# Minibinder replacements against a hemerythrin-like protein

The target was the hemerythrin-like domain-containing protein from Haematospirillum.

Target sequence: MLEWTEKMSVGSEALDEDHKRLISMLKELNTALKAGSPAETIRDIMVELAAYTDYHFAAEERVLRMARYEGLDEHIEAHNKWRERLSELQTTLEGKADRRSALKLSDFLSDWLIRHILGDDQKFKPAIEALVNRRKAGSGNDGNQSTPES

Starting binder sequence: SRRERLRRELRSLRRELRDLRARVRRRLRRARSGASARRIRTAARDQRKYYRARIRRVKRALRQ

A model of the two together, with the target as the first chain:
Amino acid sequence: MLEWTEKMSVGSEALDEDHKRLISMLKELNTALKAGSPAETIRDIMVELAAYTDYHFAAEERVLRMARYEGLDEHIEAHNKWRERLSELQTTLEGKADRRSALKLSDFLSDWLIRHILGDDQKFKPAIEALVNRRKAGSGNDGNQSTPES
Amino acid sequence: SRRERLRRELRSLRRELRDLRARVRRRLRRARSGASARRIRTAARDQRKYYRARIRRVKRALRQ
Repeated sequence: MLEWTEKMSVGSEALDEDHKRLISMLKELNTALKAGSPAETIRDIMVELAAYTDYHFAAEERVLRMARYEGLDEHIEAHNKWRERLSELQTTLEGKADRRSALKLSDFLSDWLIRHILGDDQKFKPAIEALVNRRKAGSGNDGNQSTPES
Repeated sequence: SRRERLRRELRSLRRELRDLRARVRRRLRRARSGASARRIRTAARDQRKYYRARIRRVKRALRQ
């Protein structure tokens, strides 16, 4: 089942919330495909998913750059492969392709996302924790920076 | 009811979008470089695309 669990935590509440949203959106897509929802609804969900993916990958990569994570280039490559498969799904859906092919690709993306979070994202967790510790050590300055950055 | 859930979702999405705009304004005022400002704007653009698309879908569902 496509569900977020505590094992998926990557040490950042903001990134964890992004992952929960992406998982929820993939669930919505899978459900809509299985139910035979109108093509317009499927396309809307795809637009939402693509936009949120772009936001989240950029935010994650920025945090990893600030954390000086040594695996950043490999991580970006994994994100780019996800984008390629998402684009392939979008093309499949636009081409009046059979629903079975779209569902298989959607299932693959769902499985890939979970494995990415439990694998690749866990590798950066120590770097995130180190970044958080550095920010705590520096956060004793005045109150003019009360808004956290992620 | 379905219609009540959709209306609640629409209000929540509009609130989230308003809150996003406020956060973006604050982050831009504190940005220390043009590169940092560009990154903030790009992320905001992508989040706005998400909210606008989601709001459009909920409004369509309310018409059905």

All structures and binding outcomes came from computed models of the complex, and none was measured.

Variant 1. The starting design, the first baseline, received p.Arg30Thr, p.Ala43Trp and p.Arg60Tyr. Binder Arg30, on helix 1, had no lasting target contact; on helix 2, Ala43 grazed target Tyr55 and Arg60 formed salt bridges with target Glu40 and Asp44. As modeled, the combination appeared to impair binding severely. No reliable pose emerged. Losing the salt bridges may have contributed, but the effects could not be separated.

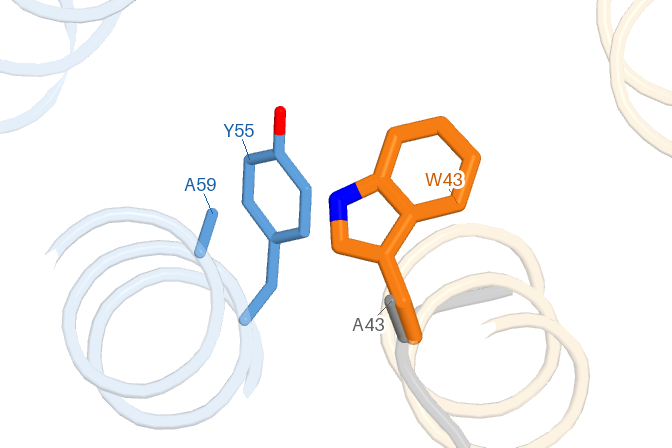
Close-up of p.Ala43Trp on the baseline pose, with the old side chain gray, the new one orange, and target Tyr55 and Ala59 blue. Only one of the repeated predictions is pictured each time, with dashes for its possible hydrogen bonds; the discussion ignores those that don't recur across predictions.

Variant 2. The replacements were p.Arg30Lys, p.Arg57Ser and p.Arg60Met. Binder Arg57, a turn from Arg60, paired with target Glu28 and Glu48 and lay against target Asp44 and Ile45. The set appeared highly detrimental to predicted binding. The binder could not be placed with confidence, possibly because it had lost positive charges facing an acidic patch.

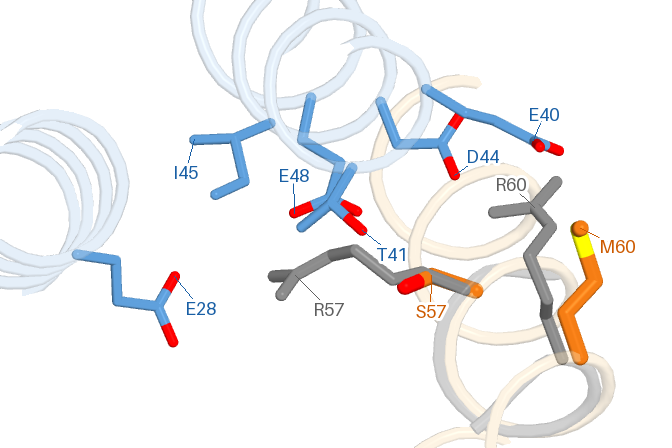
p.Arg57Ser and p.Arg60Met on the baseline pose, with target Glu28, Glu40, Asp44 and Glu48.

Variant 3. The lone replacement p.Arg26Tyr changed a helix 1 residue that made no consistent contact with the target. In this variant, predicted recognition of the target was far poorer. The model settled on no dependable arrangement, a result the contacts did not explain.

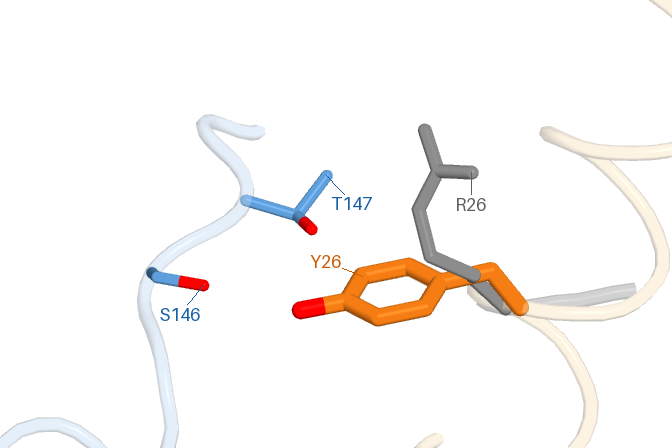
p.Arg26Tyr on the baseline pose, with target Ser146 and Thr147.

Variant 4. Helix 2 received p.Tyr50His and p.Ala53Ile. Binder Tyr50 hydrogen-bonded to target Arg21 and nestled against target Met25, Glu48 and Tyr52, while binder Ala53 brushed target Val47 and Glu48. By the prediction, this variant probably bound much worse. Its position on the target was uncertain. Histidine may have filled the tyrosine's space poorly, or the branched isoleucine may have crowded a close approach between helices.

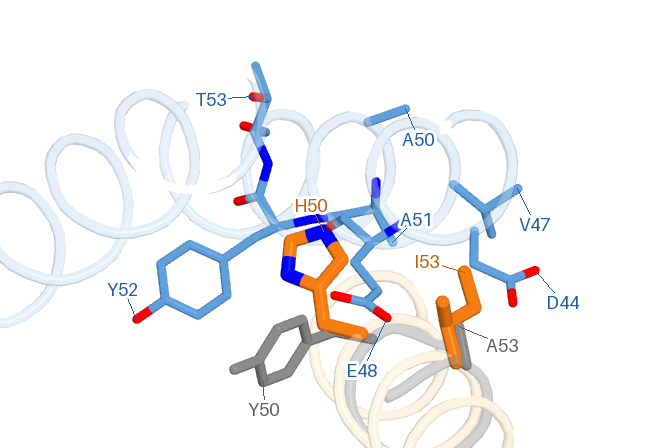
p.Tyr50His and p.Ala53Ile on the baseline pose, with target Val47, Glu48, Ala51 and Tyr52.

Variant 5. Here p.Arg26Phe, at a position with no regular partner, accompanied p.Arg57Ser, which removed the side chain bridging target Glu28 and Glu48. In the computation the pair appeared roughly neutral, and the baseline stayed. The binder docked differently, with Phe26 against target Ser87 and Gln90 and Ser57 making no stable contact. The similar result therefore did not show that Arg57 was dispensable at the original site.

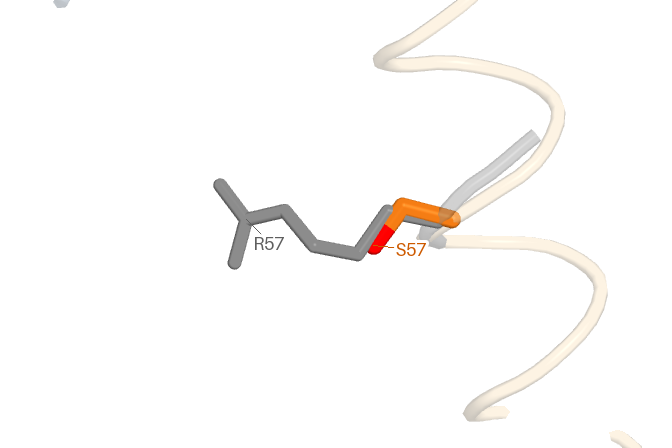
p.Arg57Ser with the old binder laid onto the variant's pose, and no target residue near enough to draw.

Variant 6. The replacement p.Ala43Gln lengthened the binder side chain that had only just reached target Tyr55. The modeled change appeared to enhance binding, and the variant became the baseline. Gln43 now rested on that tyrosine, suggesting that the added reach let it cover more of the ring. Elsewhere, binder Arg56 gained packing against target Asp44, and binder Asp46 stopped pressing on target Asp54.

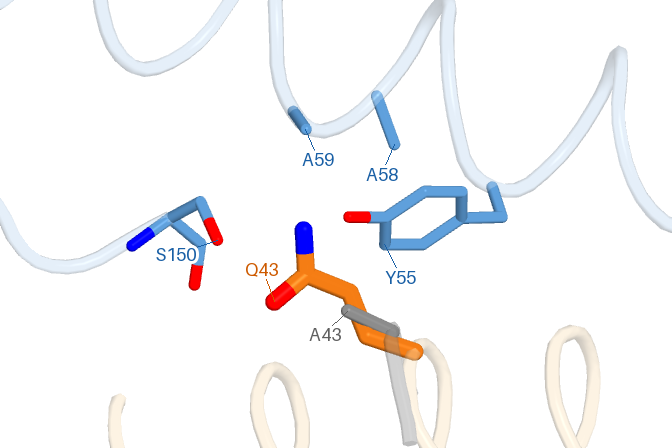
p.Ala43Gln with target Tyr55, Ala58 and Ala59.

Variant 7. This variant combined p.Arg27Asn, p.Ala53Ile and p.Arg60Gln. Binder Arg27, on helix 1, skimmed Glu149 and Ser150 at the target's tail; binder Ala53 sat against target Val47, and binder Arg60 paired with target Glu40 and Asp44. Together the replacements appeared very harmful to predicted binding. No convincing pose was found. Lost charge at position 60 and added bulk at 53 were both plausible causes.

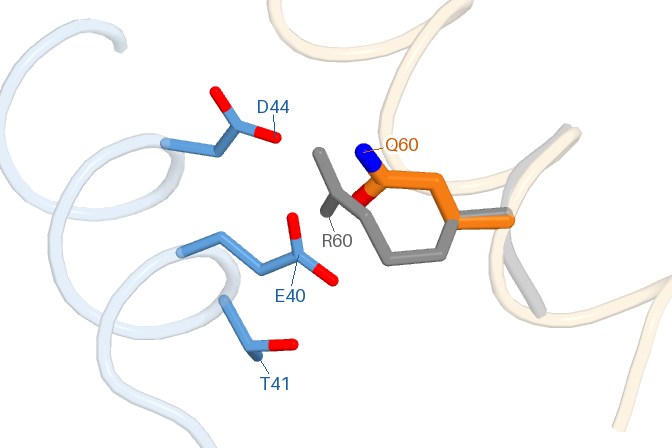
p.Arg60Gln on the baseline pose, with target Glu40, Thr41 and Asp44.

Variant 8. With p.Ala53Glu, an acidic side chain replaced the methyl group resting on target Val47. Recognition of the target was predicted to be much poorer, and the complex had no well-defined geometry. Glutamate probably suited neither the nonpolar valine nor the nearby negative charges of target Asp44 and Glu48.

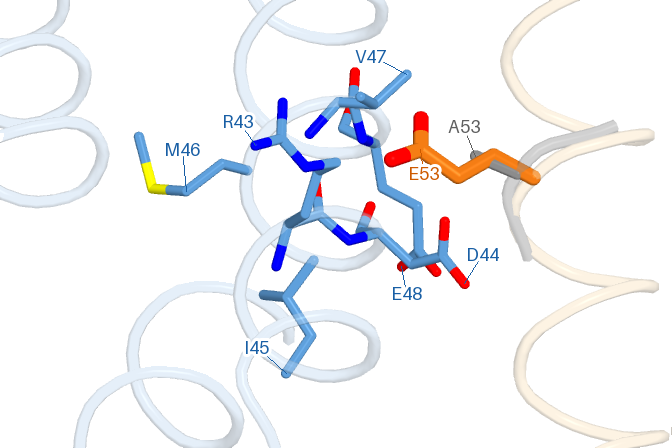
p.Ala53Glu on the baseline pose, with target Asp44, Val47 and Glu48.

Variant 9. The replacements were p.Gln43Thr, p.Arg56Leu and p.Arg57Asn. Binder Gln43 lay on target Tyr55, while binder Arg56 formed a salt bridge with target Asp44 and binder Arg57 did so with target Glu28 and Glu48. The variant was expected to bind far worse. It had no trustworthy placement, perhaps because neutral residues could not replace the ion pairs, although the shorter side chain at 43 could also have mattered.

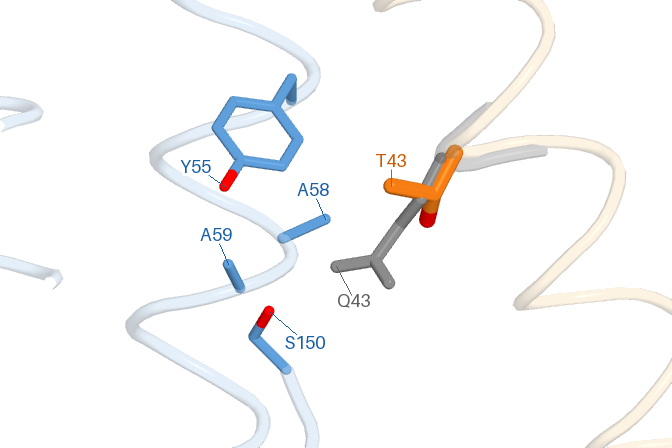
p.Gln43Thr on the baseline pose, with target Tyr55, Ala58 and Ala59.

Variant 10. Together, p.Arg56Trp and p.Arg60Trp put large aromatic rings in place of the arginines that engaged target Asp44 and, for Arg60, also target Glu40. According to the model, this greatly compromised binding. No clear docking mode remained. Tryptophan offered ample surface but no positive charge, a likely mismatch for these carboxylates.

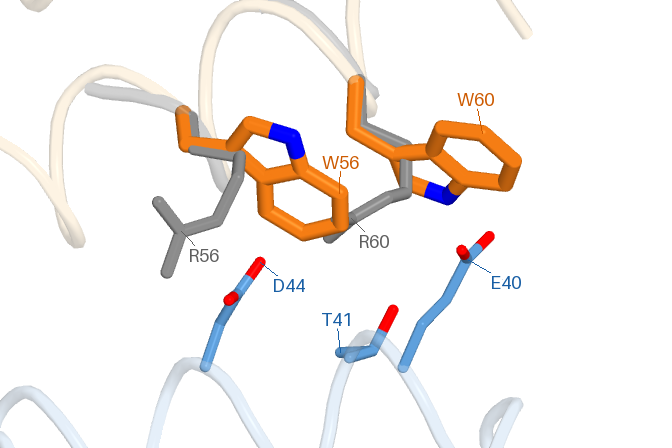
p.Arg56Trp and p.Arg60Trp on the baseline pose, with target Glu40, Thr41 and Asp44.

Variant 11. Here p.Gln43Asn shortened the amide lying on target Tyr55, and p.Tyr51Trp replaced a binder tyrosine that hydrogen-bonded to target Arg21. The modeled pair appeared to weaken binding sharply. In a different pose, Asn43 met target Arg21, Met25 and Tyr52, while Trp51 met target Tyr55 and Arg62. Either the reduced reach or the missing hydroxyl may have unsettled the earlier arrangement.

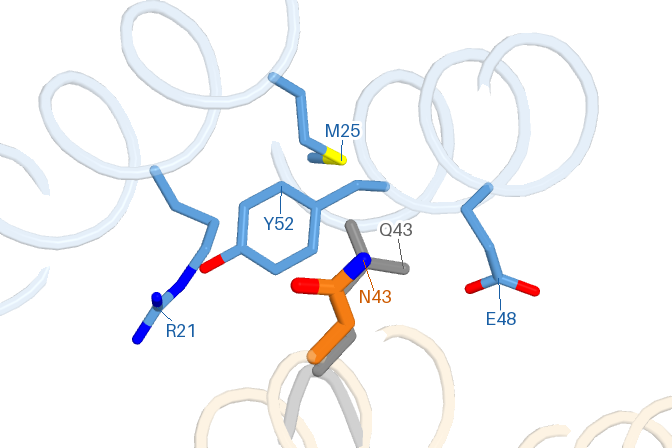
p.Gln43Asn with the old binder laid onto the variant's pose, beside target Arg21, Met25, Glu48 and Tyr52.

Variant 12. On its own, p.Arg56Val removed an arginine that both lay against target Asp44 and formed a salt bridge with it. The replacement appeared strongly detrimental to computed binding. The binder's placement became unreliable. This isolated position 56 as important, probably for its charge and reach, though valine's low helix propensity could have added to the cost.

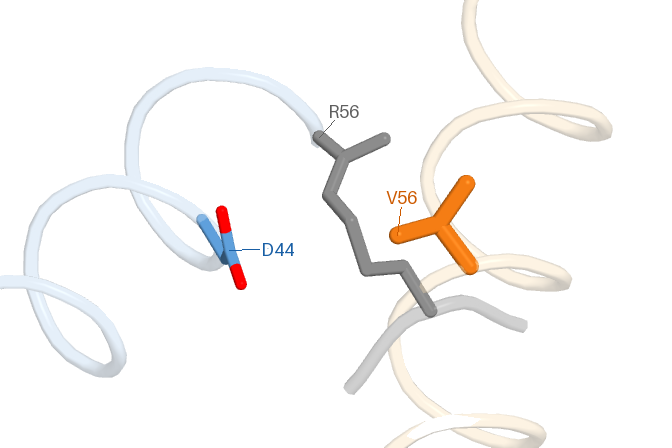
p.Arg56Val with target Asp44.

Variant 13. The middle of helix 2 received p.Asp46Arg, p.Gln47Val and p.Tyr50Ile. Binder Asp46 and Gln47 touched target Tyr55, with Asp46 also near the like-charged target Asp54; binder Tyr50 contacted target Met25, Glu48 and Tyr52. Predicted recognition was far poorer. The binder took another pose, in which Arg46 met target Val47 and paired with target Glu48. Binder Val47 lay on target Ala51, Asp54 and Tyr55, and Ile50 on target Ala51, Tyr52 and Tyr55. These contacts apparently could not make up for the original fit.

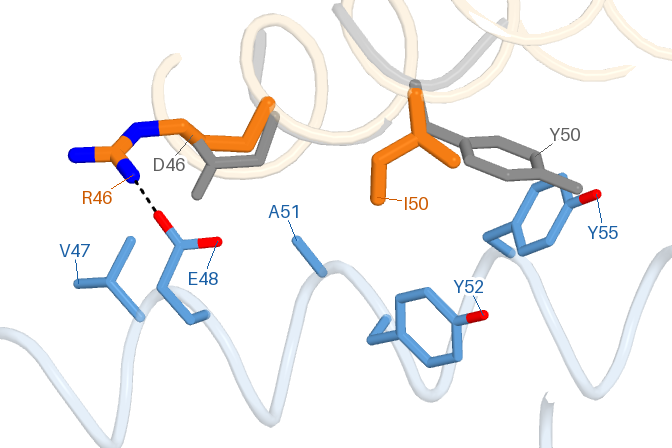
p.Tyr50Ile and p.Asp46Arg with the old binder laid onto the variant's pose, beside target Val47, Glu48, Ala51, Tyr52 and Tyr55.

Variant 14. This variant combined p.Arg5Glu, p.Arg39Phe and p.Asp46Asn. Binder Arg5, on helix 1, had no persistent contact, while the others sat near like charges: Arg39 by target Arg62, and Asp46 by target Asp54. The variant probably bound better, by the prediction, and all three replacements entered the baseline. Phe39 settled against target Ala58, Ala59 and Arg62, Asn46 stayed on target Tyr55, and binder Gln43 gained a hydrogen bond to that tyrosine's backbone. Glu5 remained unengaged. Reduced repulsion and new nonpolar packing were likely reasons, but no replacement was tested alone.

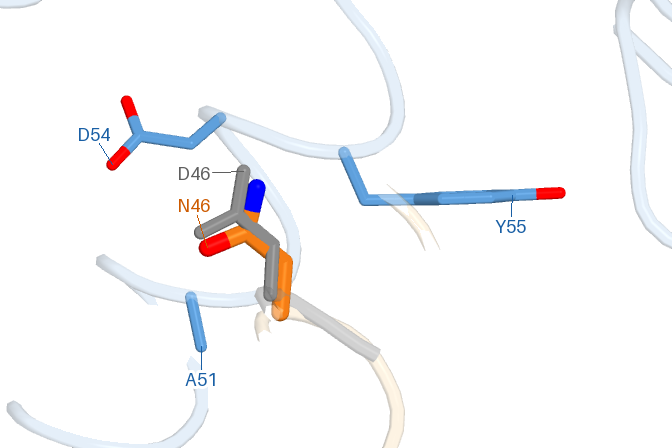
p.Asp46Asn with target Ala51, Asp54 and Tyr55.

Variant 15. The replacement p.Arg54Lys kept the charge of a residue that formed salt bridges with target Glu28 and Glu48, plus a backbone hydrogen bond with the latter. In the computation it appeared to compromise binding severely. Lys54 merely leaned on target Glu28 and the pose shifted: binder Phe39 lost target Ala58 and Arg62, and binder Gln43 lost its hydrogen bond. Arginine's longer reach and broad guanidinium group probably held the helix in register in a way that charge alone could not.

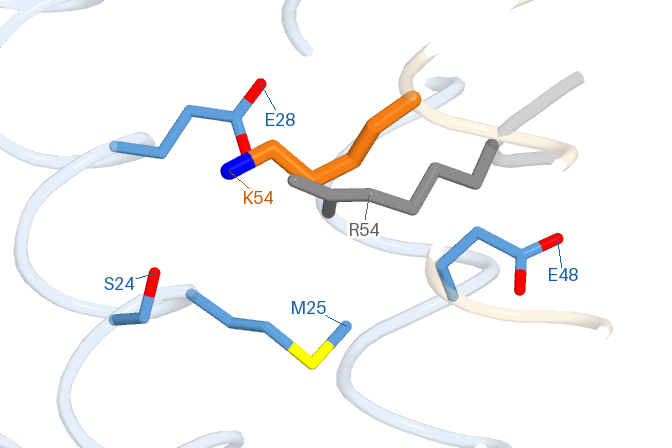
p.Arg54Lys with target Ser24, Met25, Glu28 and Glu48.

Variant 16. With p.Gln47Met, a flexible nonpolar side chain replaced the glutamine lying on target Tyr55. As modeled, it appeared to impair binding greatly. The binder adopted a different pose, with Met47 against target Ala51 and Asp54. In this sequence, methionine may have favored a competing arrangement, though the contacts did not reveal why.

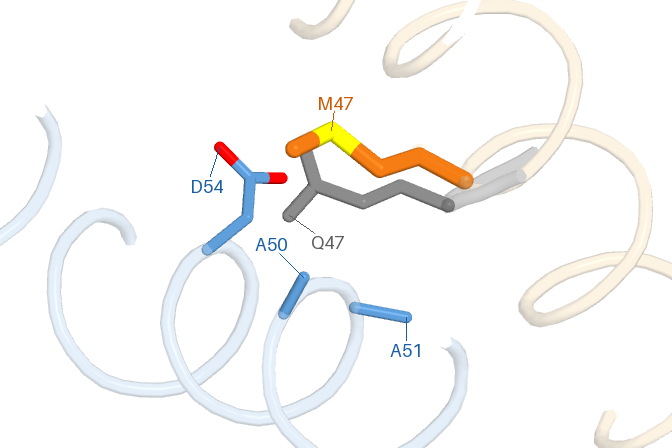
p.Gln47Met with the old binder laid onto the variant's pose, beside target Ala50, Ala51 and Asp54.

Variant 17. The replacements were p.Gln43Ser and p.Arg60Glu. Binder Gln43 rested on target Tyr55 and hydrogen-bonded to its backbone, while binder Arg60 touched target Glu40 and paired with target Asp44. The pair appeared highly damaging to predicted binding. No pose could be assigned with confidence. Serine was probably too short to stand in for glutamine, and glutamate would have faced like charges; either could have been responsible.

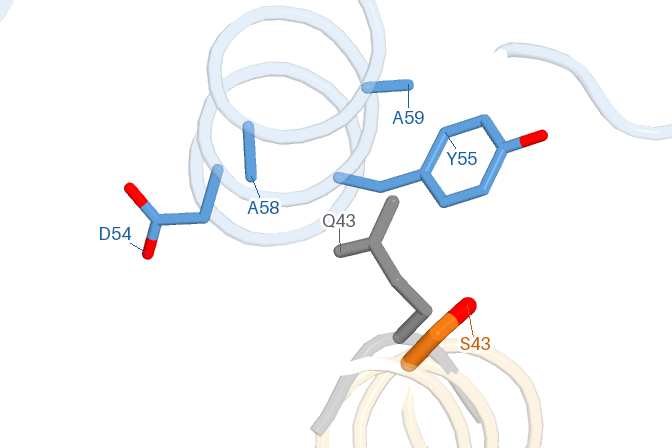
p.Gln43Ser on the baseline pose, with target Asp54, Tyr55, Ala58 and Ala59.

Variant 18. Here p.Gln47Met came with p.Lys49Ile. Binder Gln47 contacted target Tyr55, and binder Lys49 made only glancing contact with target Val47 and Ala51. Predicted recognition was better, and both replacements joined the baseline. Met47 spanned target Tyr52 and Tyr55, and Ile49 fitted against target Ala51. Since p.Gln47Met alone had fared poorly on the same baseline, p.Lys49Ile made the difference, perhaps by steadying the helix so that methionine could reach both rings. Isoleucine was not tested without the methionine.

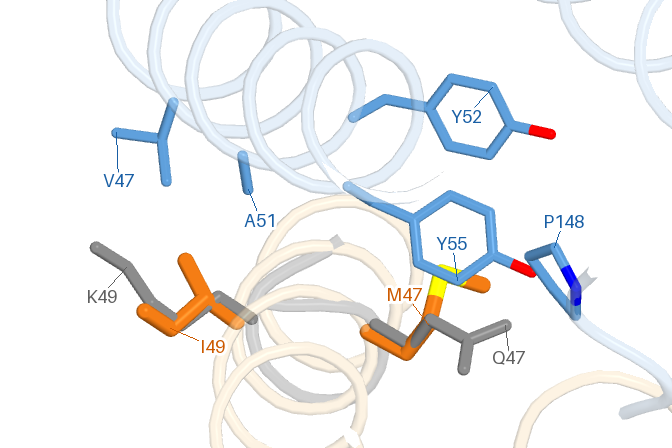
p.Gln47Met and p.Lys49Ile with target Val47, Ala51, Tyr52 and Tyr55.

Variant 19. Helix 2 received p.Ala35Gly, p.Met47Tyr and p.Arg56Glu. Binder Ala35 grazed target Arg62, Met47 lay across target Tyr52 and Tyr55, and binder Arg56 paired with target Asp44. The variant was predicted to bind much worse and was not kept. Gly35 had no stable contact, Tyr47 touched and hydrogen-bonded to target Tyr55 but lost target Tyr52, and Glu56 scarcely reached target Asp44. Harm from the charge reversal would have agreed with variant 12, but the other replacements could have shared the blame.

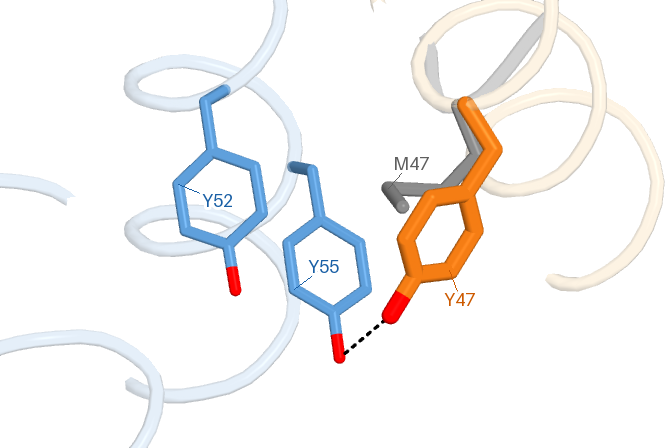
p.Met47Tyr with target Tyr52 and Tyr55.

The best design overall was variant 18, which carried p.Arg5Glu, p.Arg39Phe, p.Ala43Gln, p.Asp46Asn, p.Gln47Met and p.Lys49Ile. It was predicted to bind far better than the starting design, with a confidently modeled interface.

Final binder sequence: SRREELRRELRSLRRELRDLRARVRRRLRRARSGASARFIRTQARNMRIYYRARIRRVKRALRQ

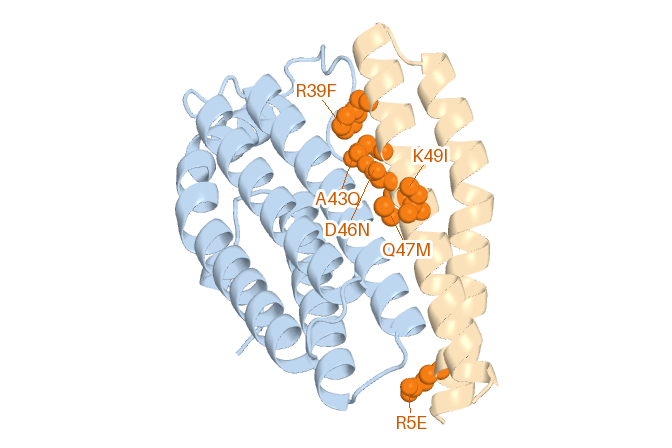
The whole final complex, with the target pale blue, the binder pale orange and the side chains that differ from the start as orange spheres.

The predictions favored an interface carried by binder helix 2, with chemistry matched to each stretch of the target. Facing the acidic patch of target Glu28, Glu40, Asp44 and Glu48, they favored arginines at binder positions 54, 56, 57 and 60. The evidence was clearest at 54 and 56, since 57 and 60 were changed only alongside other positions.

In the middle of the helix, the models preferred close, largely nonpolar packing: tyrosine at 50 against target Met25 and Tyr52, a small alanine at 53 against target Val47, and methionine at 47 together with isoleucine at 49. Toward the start of the helix, they favored the neutral amides Gln43 and Asn46 around target Tyr55, and aromatic Phe39 beside target Ala58, Ala59 and Arg62, with binder Ser36 hydrogen-bonding to that arginine.

The predictions argued against acidic or hydrophobic substitutes for the interface arginines, even lysine at 54, as well as glutamate at 53 and methionine at 47 without its partner at 49. Combinations that shortened Gln43 or replaced Tyr50 were also disfavored.